What a minibinder needs to fit a Micrococcales thiol-disulfide oxidoreductase

A phenylalanine on a surface loop was the most distinctive residue of this site, with side chains from two binder helices gathered around it. The target was a thiol-disulfide oxidoreductase from Micrococcales (the sequence may cover just one domain), and the binder was a 76-residue minibinder. All structures and binding outcomes here were computed predictions, and none was measured.

Target sequence: MGTVDAPVTMVVFSDYQCPFCASWSHETLPIMMDYVAEDQLRIEWRDLNVFGPESEQASKAAYAAALQEGFWEYHDELFADGDIRDPAELSEDALVELAADLGLDTEQFTTDMRSDPVAEQILINQQLGTDLGAYSTPSFIVDGQPMVGAQPTEVFVNAVDDALAKTAR

Starting binder: NELRRRLFDAIRDQIYLTYEWFKRRHKRKMAAAKSGEDKEEAEAYFEKMRKFLKEQLKLLYEFFGDDNVDYSPINQ

Predicted structure:
């Protein structure tokens, strides 16, 4: 997320069953969110579901949480402790229970995650990733430059700092 | 086209790394299994994840127009 006017945009292609997405979200994303808090970075989270229907379910759930302004809280729980969830913990019932634990409106959450507009958005995210040749997760575009994999945090800090330096006036 | 080749290699290598992670998880789950049902579940999960990774590798090679998909790191 972050402001539309942030000088740098990072696009993240991620799957909630990808262990390297979980580790990146645990180790590096908090540092990137410092840039977001300073209005220097905007993060676009784009689902690239490569591990089957449980990944798609999790993506729909996270989007439903986003519609109630709870995306990052929900995302953090899906990747809690830098881990991925077993498939039983990605069932609709489990995902609704997680929403309840976060204080979201569970009736609205369930309606949204089952909805055609949410399914369509998840497909749009998927298509964007595959059109760009992103067949592994996590994958990134930072200020138009592609990056692949959960590399060390400093690599992402350097990429964002370099992009910020290019936009300075 | 060096940039295109670097991107291909990085994506392929990420797919291989992810397979190795699931293989290590599989070994842990098999070692911790207390029943035949636990073992069957672990085996089904690992086989499912291996199939998804093979599909991603196939799609990567198709996108880059290379007919010689190297499945060997994923075939154990």
């Amino acid at each position: 997320m972050g402001t539309v006017d942030a000088p740098v945009t990072m696009v993240v292609f991620s799957d909630y069953q990808c262990p390297f997405c979980a580790s990146w979200s645990h180790e590096t994303l908090p540092i990137m969110m410092d840039y977001v808090a300073e209005d220097q970075l905007r993060i676009e989270w784009r689902d690239l579901n490569v591990f089957g229907p449980e990944s798609e379910q999790a993506s729909k759930a996270a989007y439903a949480a986003a519609l109630q302004e709870g995306f990052w809280e929900y995302h953090d729980e899906l990747f809690a402790d830098g881990d991925i969830r077993d498939p039983a913990e990605l069932s609709e019932d489990a995902l609704v229970e997680l929403a309840a634990d976060l204080g979201l409106d569970t009736e609205q959450f369930t309606t949204d995650m089952r909805s055609d507009p949410v399914a369509e958005q998840i497909l749009i995210n998927q298509q964007l990733g595959t059109d760009l040749g992103a067949y592994s997760t996590p994958s990134f575009i930072v200020d138009g430059q592609p990056m692949v994999g959960a590399q060390p945090t400093e690599v992402f800090v350097n990429a964002v700092d370099d992009a910020l330096a290019k936009t300075a006036r | 086209n060096e940039l295109r080749r670097r991107l291909f290699d990085a994506i392929r290598d990420q797919i291989y790394l992810t397979y190795e992670w699931f293989k290590r998880r599989h070994k842990r789950k098999m070692a911790a299994a207390k029943s035949g049902e636990d073992k069957e579940e672990a085996e089904a999960y690992f086989e499912k994840m291996r199939k998804f990774l093979k599909e991603q590798l196939k799609l990567l090679y198709e996108f880059f127009g290379d007919d010689n998909v190297d499945y060997s790191p994923i075939n154990q």

In the starting model, binder helix 1 ran from the target's Val148 and Ser136, past Pro19 and Phe20, to Ile84 and Asp86. Helix 2 covered the target's loops around Phe51 and Tyr135. Each design was made from the running best, initially this starting binder, and compared with it.

1. F22V with Y45F was predicted to be strongly deleterious. The binder's Phe22, on helix 1, had nestled among the target's Pro19, Phe51 and Ile84, while Tyr45, on helix 2, had rested against target Pro87. The variant could not be placed reliably, so its contacts were unknown. Valine was probably too short to fill the ring's space, although loss of the tyrosine hydroxyl could also have mattered.

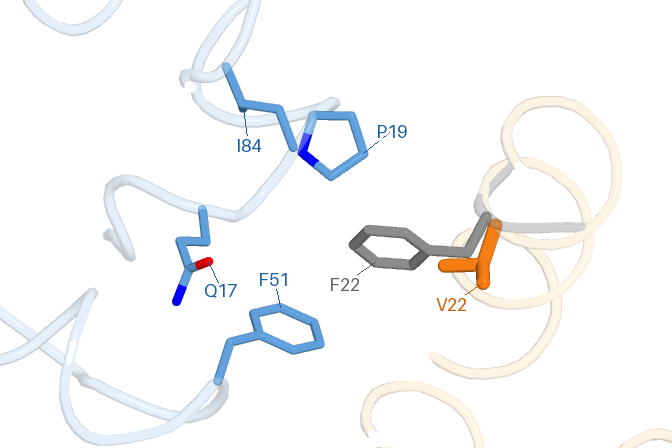
F22V laid onto the earlier pose near target Pro19, Phe51 and Ile84, with the old side chain in gray, the new one in orange and target residues in blue. Only one of the repeated predictions is pictured each time, with dashes for its possible hydrogen bonds; the text follows the consensus of the predictions, so the two can differ.

2. M49V with L53F ranked far worse. Both original helix 2 side chains had pressed against the target's Phe51, and the variant had no trustworthy bound position. A short, branched valine may have left a gap, or the larger phenylalanine may have crowded the target's ring, but the pairing left these possibilities unresolved.

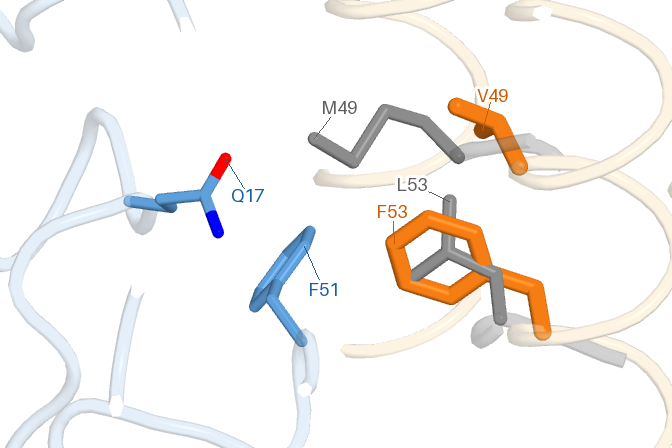
L53F and M49V beside target Gln17 and Phe51.

3. L17A with R25V was predicted to diminish binding sharply. On helix 1, Leu17 had lain against the target's Phe20, and Arg25 had formed a salt bridge with target Asp86. No dependable pose emerged for this variant. Alanine offers an aromatic ring little nonpolar surface, and valine cannot pair with a carboxylate, so either edit could have contributed.

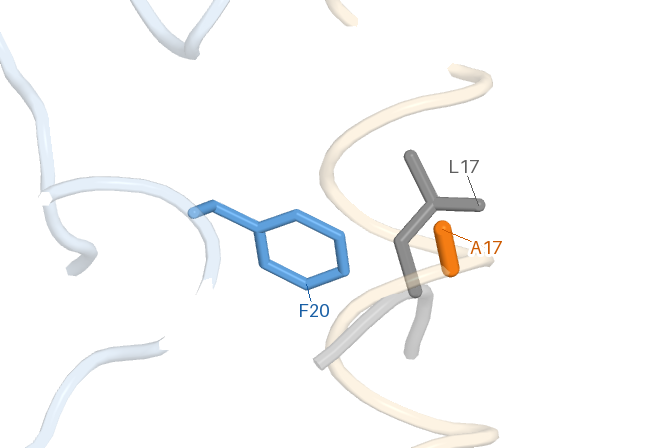
L17A next to target Phe20.

4. With R25Q and L60G, predicted binding was reduced. The binder's Gln25 lost the salt bridge to target Asp86, and Gly60 only grazed the target's Tyr135, which leucine had covered. A new contact between binder Ile15 and target Ser136 did not make up the difference. Glycine removes a side chain and tends to destabilize helices, making it a plausible cause. The starting binder remained the running best.

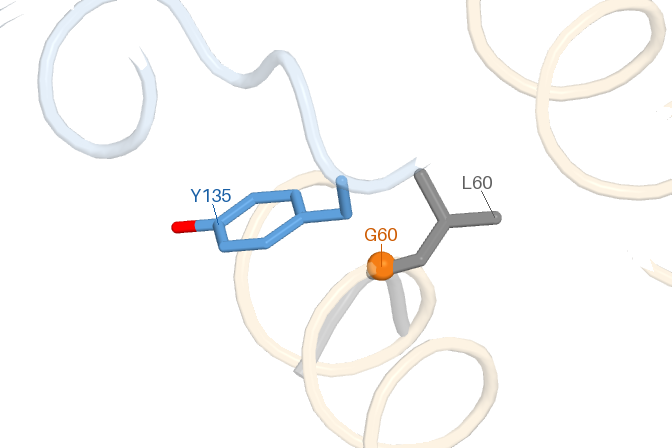
L60G beside target Tyr135.

5. K48R with F52M was predicted to be neutral. On helix 2, Arg48 merely brushed the target's Glu54 and Pro87, whereas lysine had made a salt bridge with Glu54. Binder Met52 kept phenylalanine's contacts with target Phe51 and Gly52. This suggested that a flexible nonpolar chain could stand in for the ring and that the salt bridge was dispensable. Neither edit was kept.

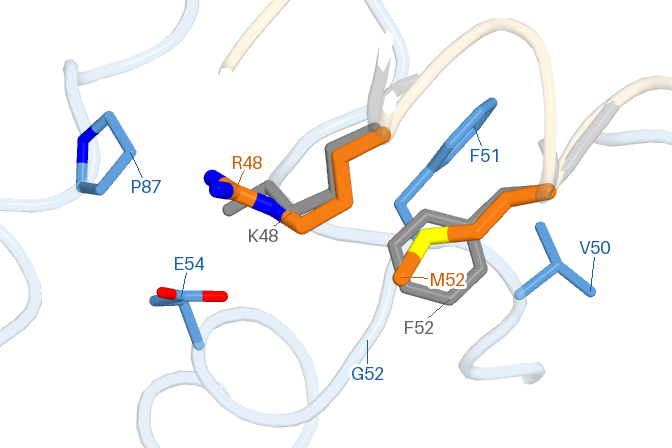
F52M and K48R with target Phe51, Gly52, Glu54 and Pro87.

6. L59Q with F64Y was predicted to boost binding. On helix 2, Gln59 leaned on the target's Tyr135 as leucine had, and neither phenylalanine nor tyrosine at binder position 64 touched the target consistently. Both edits added polarity, but the contacts did not explain the gain. This design became the running best, carrying both edits forward.

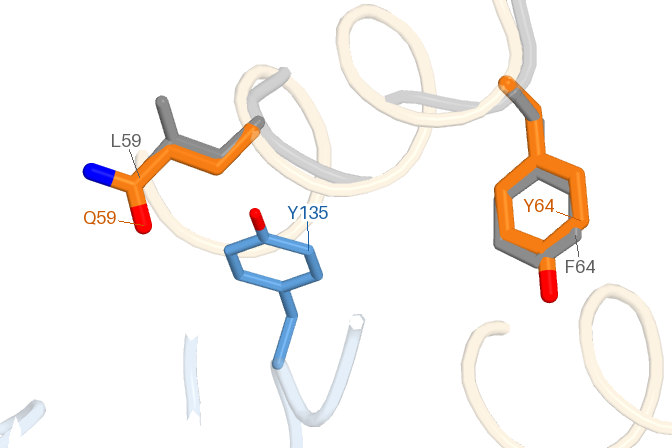
L59Q and F64Y shown with target Tyr135.

7. T18H with F22V ranked worse than the running best. Binder Thr18 had touched the target's Pro19 and Phe20, while histidine reached Cys18, Phe20 and Phe51 and hydrogen-bonded to the backbone of Thr137. Binder Val22, however, lost phenylalanine's hold on target Pro19, Phe51 and Ile84. A second setback involving F22V pointed to a need for bulk there, though that edit was not tested alone.

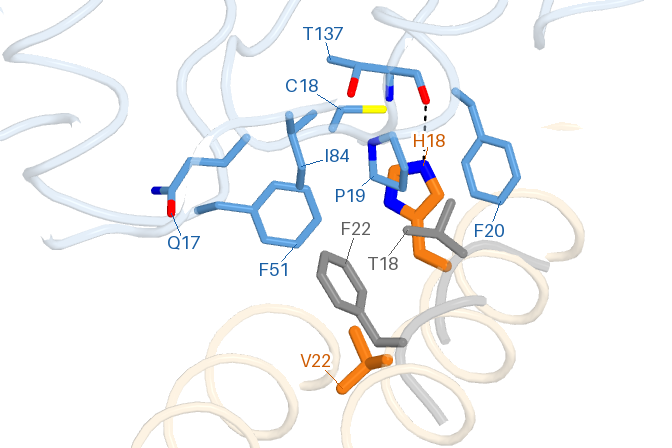
T18H and F22V among target Cys18, Pro19, Phe20, Phe51, Ile84 and Thr137.

8. A10Y with Q56K was predicted to be harmful. On helix 1, Tyr10 met the target's Val148 as alanine had. On helix 2, Lys56 still touched target Val50 but lost the hydrogen bond that glutamine made to its backbone in the running best. Binder Thr18 also lost contact with target Phe20. The bulky tyrosine may have shifted helix 1, or lysine's charge may have suited its nonpolar neighbor poorly.

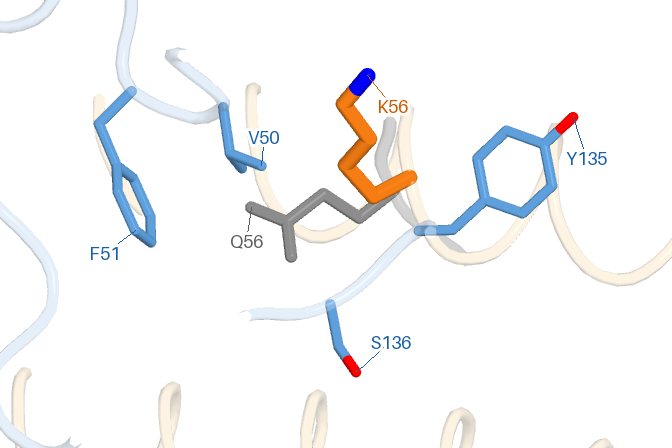
Q56K near target Val50, Phe51, Tyr135 and Ser136.

9. After K48E and M49K, predicted binding was essentially unchanged. Binder Glu48 put a negative charge near the target's Glu54 in place of a salt bridge. Binder Lys49 preserved methionine's contact with target Phe51 and added hydrogen bonds to that residue's backbone and to Gln17, while binder Phe52 picked up target Val50. Lysine's long carbon chain and polar tip may have offset any repulsion. The pair was not adopted.

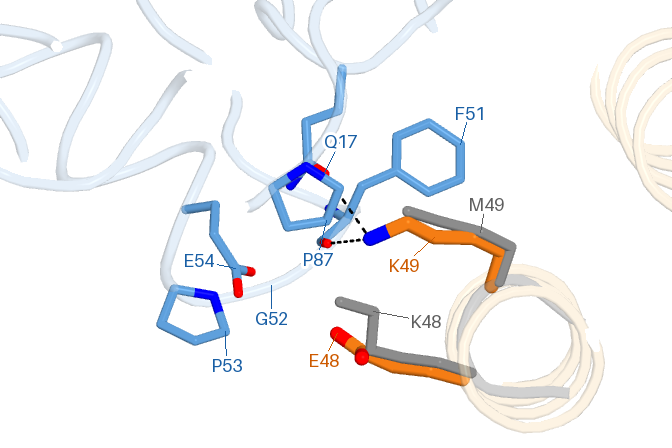
M49K and K48E with target Gln17, Phe51 and Glu54.

10. I11Q with E55I was predicted to be beneficial. On helix 1, Ile11 had sat against the target's Tyr135, Ser136 and Val148. Glutamine stayed against Ser136 and Val148 and hydrogen-bonded to the backbone of Gly133, Tyr135 and Ser136. Position 55, on helix 2, made no consistent target contact before or after. Elsewhere, binder Ile15 reached target Ser136, binder Tyr64 bonded to the backbone of target Gly133, and binder Trp21 left target Phe20. An amide can both donate and accept hydrogen bonds, which suits exposed loop backbone and offered a likely explanation, although an indirect effect of E55I could not be excluded. Both edits joined the running best.

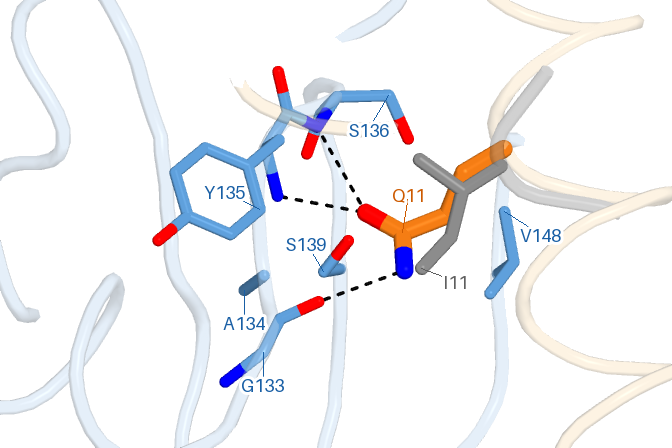
I11Q beside target Gly133, Tyr135, Ser136 and Val148.

11. I15D with Y45F was predicted to diminish binding. Binder Asp15 still touched the target's Ser136, and binder Phe45 still lay on Pro87. The binder's Gln14 gained contact with target Gly149, and its Gln56 switched backbone partners from target Val50 to Tyr135. These contacts gave no clear reason for the drop. Partly burying an aspartate could have been costly, but Y45F had also appeared in the first design, so both edits remained suspect.

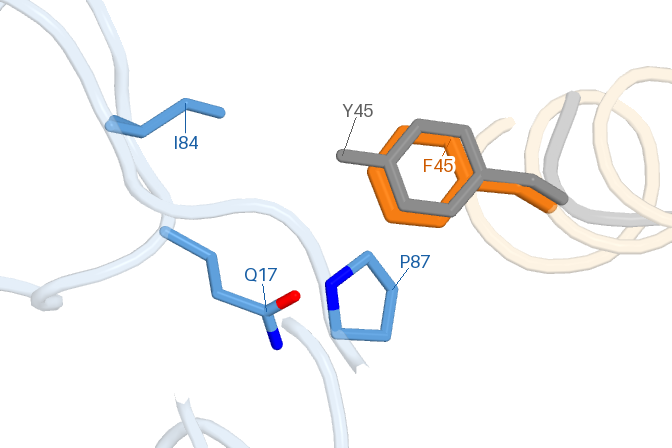
Y45F near target Gln17, Ile84 and Pro87.

12. R5K with K51R was predicted to be harmless. Binder positions 5, on helix 1, and 51, on helix 2, had no lasting contact with the target in either form. Exchanging one positive side chain for another at such positions would be expected to do little, and the running best stayed as it was.

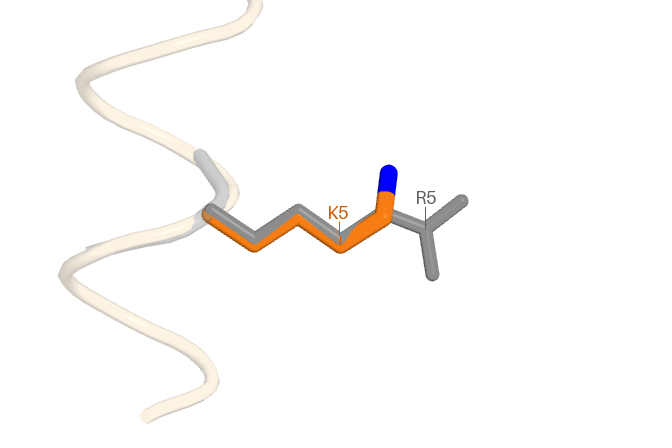
R5K, with no target residue close enough to be drawn.

13. R25N with L60I ranked about level with the running best. Binder Asn25 gave up the salt bridge to the target's Asp86, while Ile60 maintained leucine's contact with target Tyr135. Since Arg25 could be spared here, L17A and L60G became the likelier causes of the losses in the third and fourth designs, though the backgrounds and replacements differed. These edits were not carried forward.

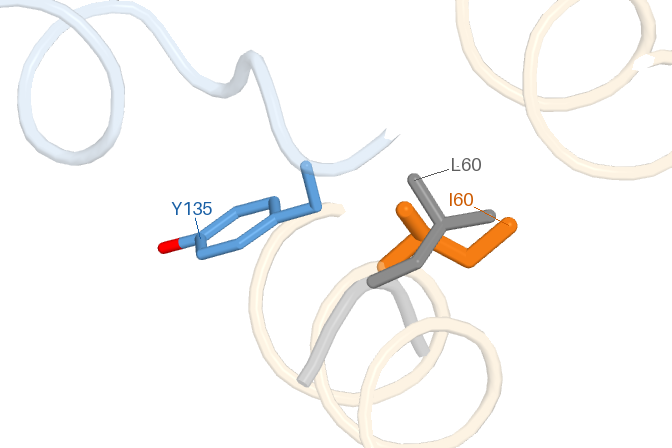
L60I next to target Tyr135.

14. F52H with Q59L left predicted binding about the same. Binder His52 touched the target's Val50 and Phe51, rather than Phe51 and Gly52, and hydrogen-bonded to the Val50 backbone. Binder Gln56 moved its own bond from there to the backbone of target Tyr135, and binder Trp21 regained target Phe20. The restored Leu59 met Tyr135 as glutamine had. That hinted that F64Y had mattered more in the sixth design, although F52H clouded the comparison. Neither edit was retained.

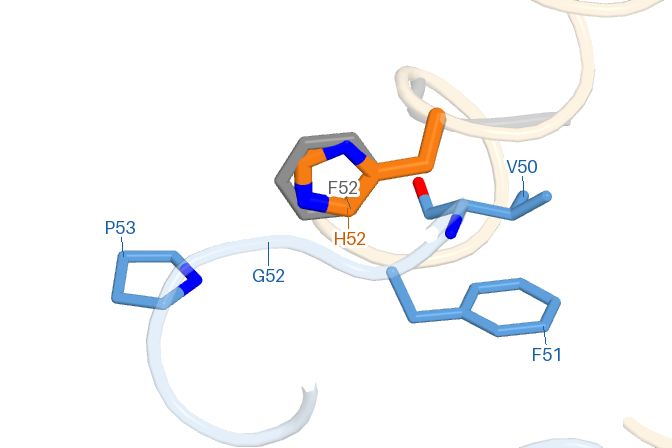
F52H with target Val50, Phe51, Gly52 and Pro53.

15. K48E with Q56M was predicted to be neutral. Binder Glu48 lost the salt bridge to the target's Glu54 and found no regular partner. Binder Met56 gave up the backbone hydrogen bond to target Val50 but lay against both Val50 and Phe51, so nonpolar contact may have compensated. The binder's Arg25 also shifted its salt bridge from target Asp86 to Asp83. The running best did not change.

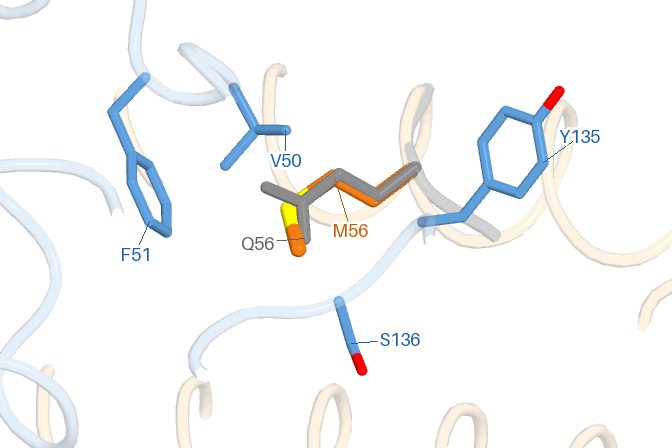
Q56M near target Val50, Phe51, Tyr135 and Ser136.

The tenth design was the best overall. It carried I11Q, E55I, L59Q and F64Y, ranked better than the starting binder and had a confidently predicted interface.

Final binder: NELRRRLFDAQRDQIYLTYEWFKRRHKRKMAAAKSGEDKEEAEAYFEKMRKFLKIQLKQLYEFYGDDNVDYSPINQ

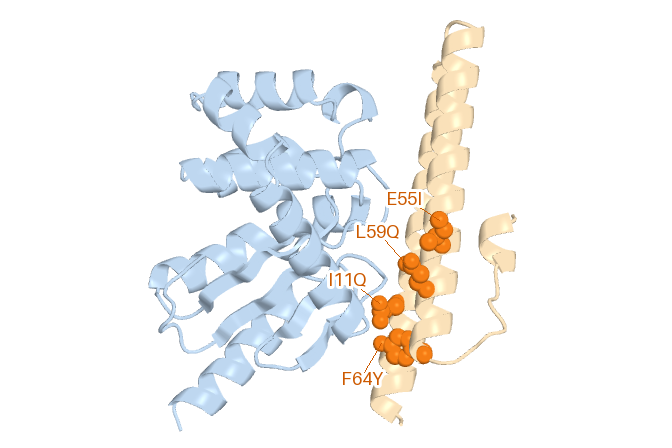
The whole final complex, with the target in pale blue, the binder in pale orange and the side chains that differ from the start as orange spheres.

The predictions favored a largely nonpolar cradle around the target's Phe51, Pro19 and Phe20. By inference from paired edits, the binder needed a large ring at position 22 and leucine-sized side chains at 17 and probably 53, with Thr18 and Trp21 completing the patch. Position 49 accepted a long methionine or lysine, 52 took phenylalanine, methionine or histidine, and 56 took glutamine or methionine.

At the target's Tyr135 loop, the predictions favored leucine or isoleucine at binder position 60, together with hydrogen-bonding partners for the loop backbone, supplied by binder Gln11 and Tyr64. The salt bridges from binder positions 25 and 48 appeared optional. The main thing to avoid was shrinking the nonpolar contact residues, since L17A, F22V, M49V and L60G appeared only in designs that ranked worse. Added bulk at 10, 18 or 53, new charges at 15 or 56, and removal of the Tyr45 hydroxyl also deserved caution, though none was tested alone.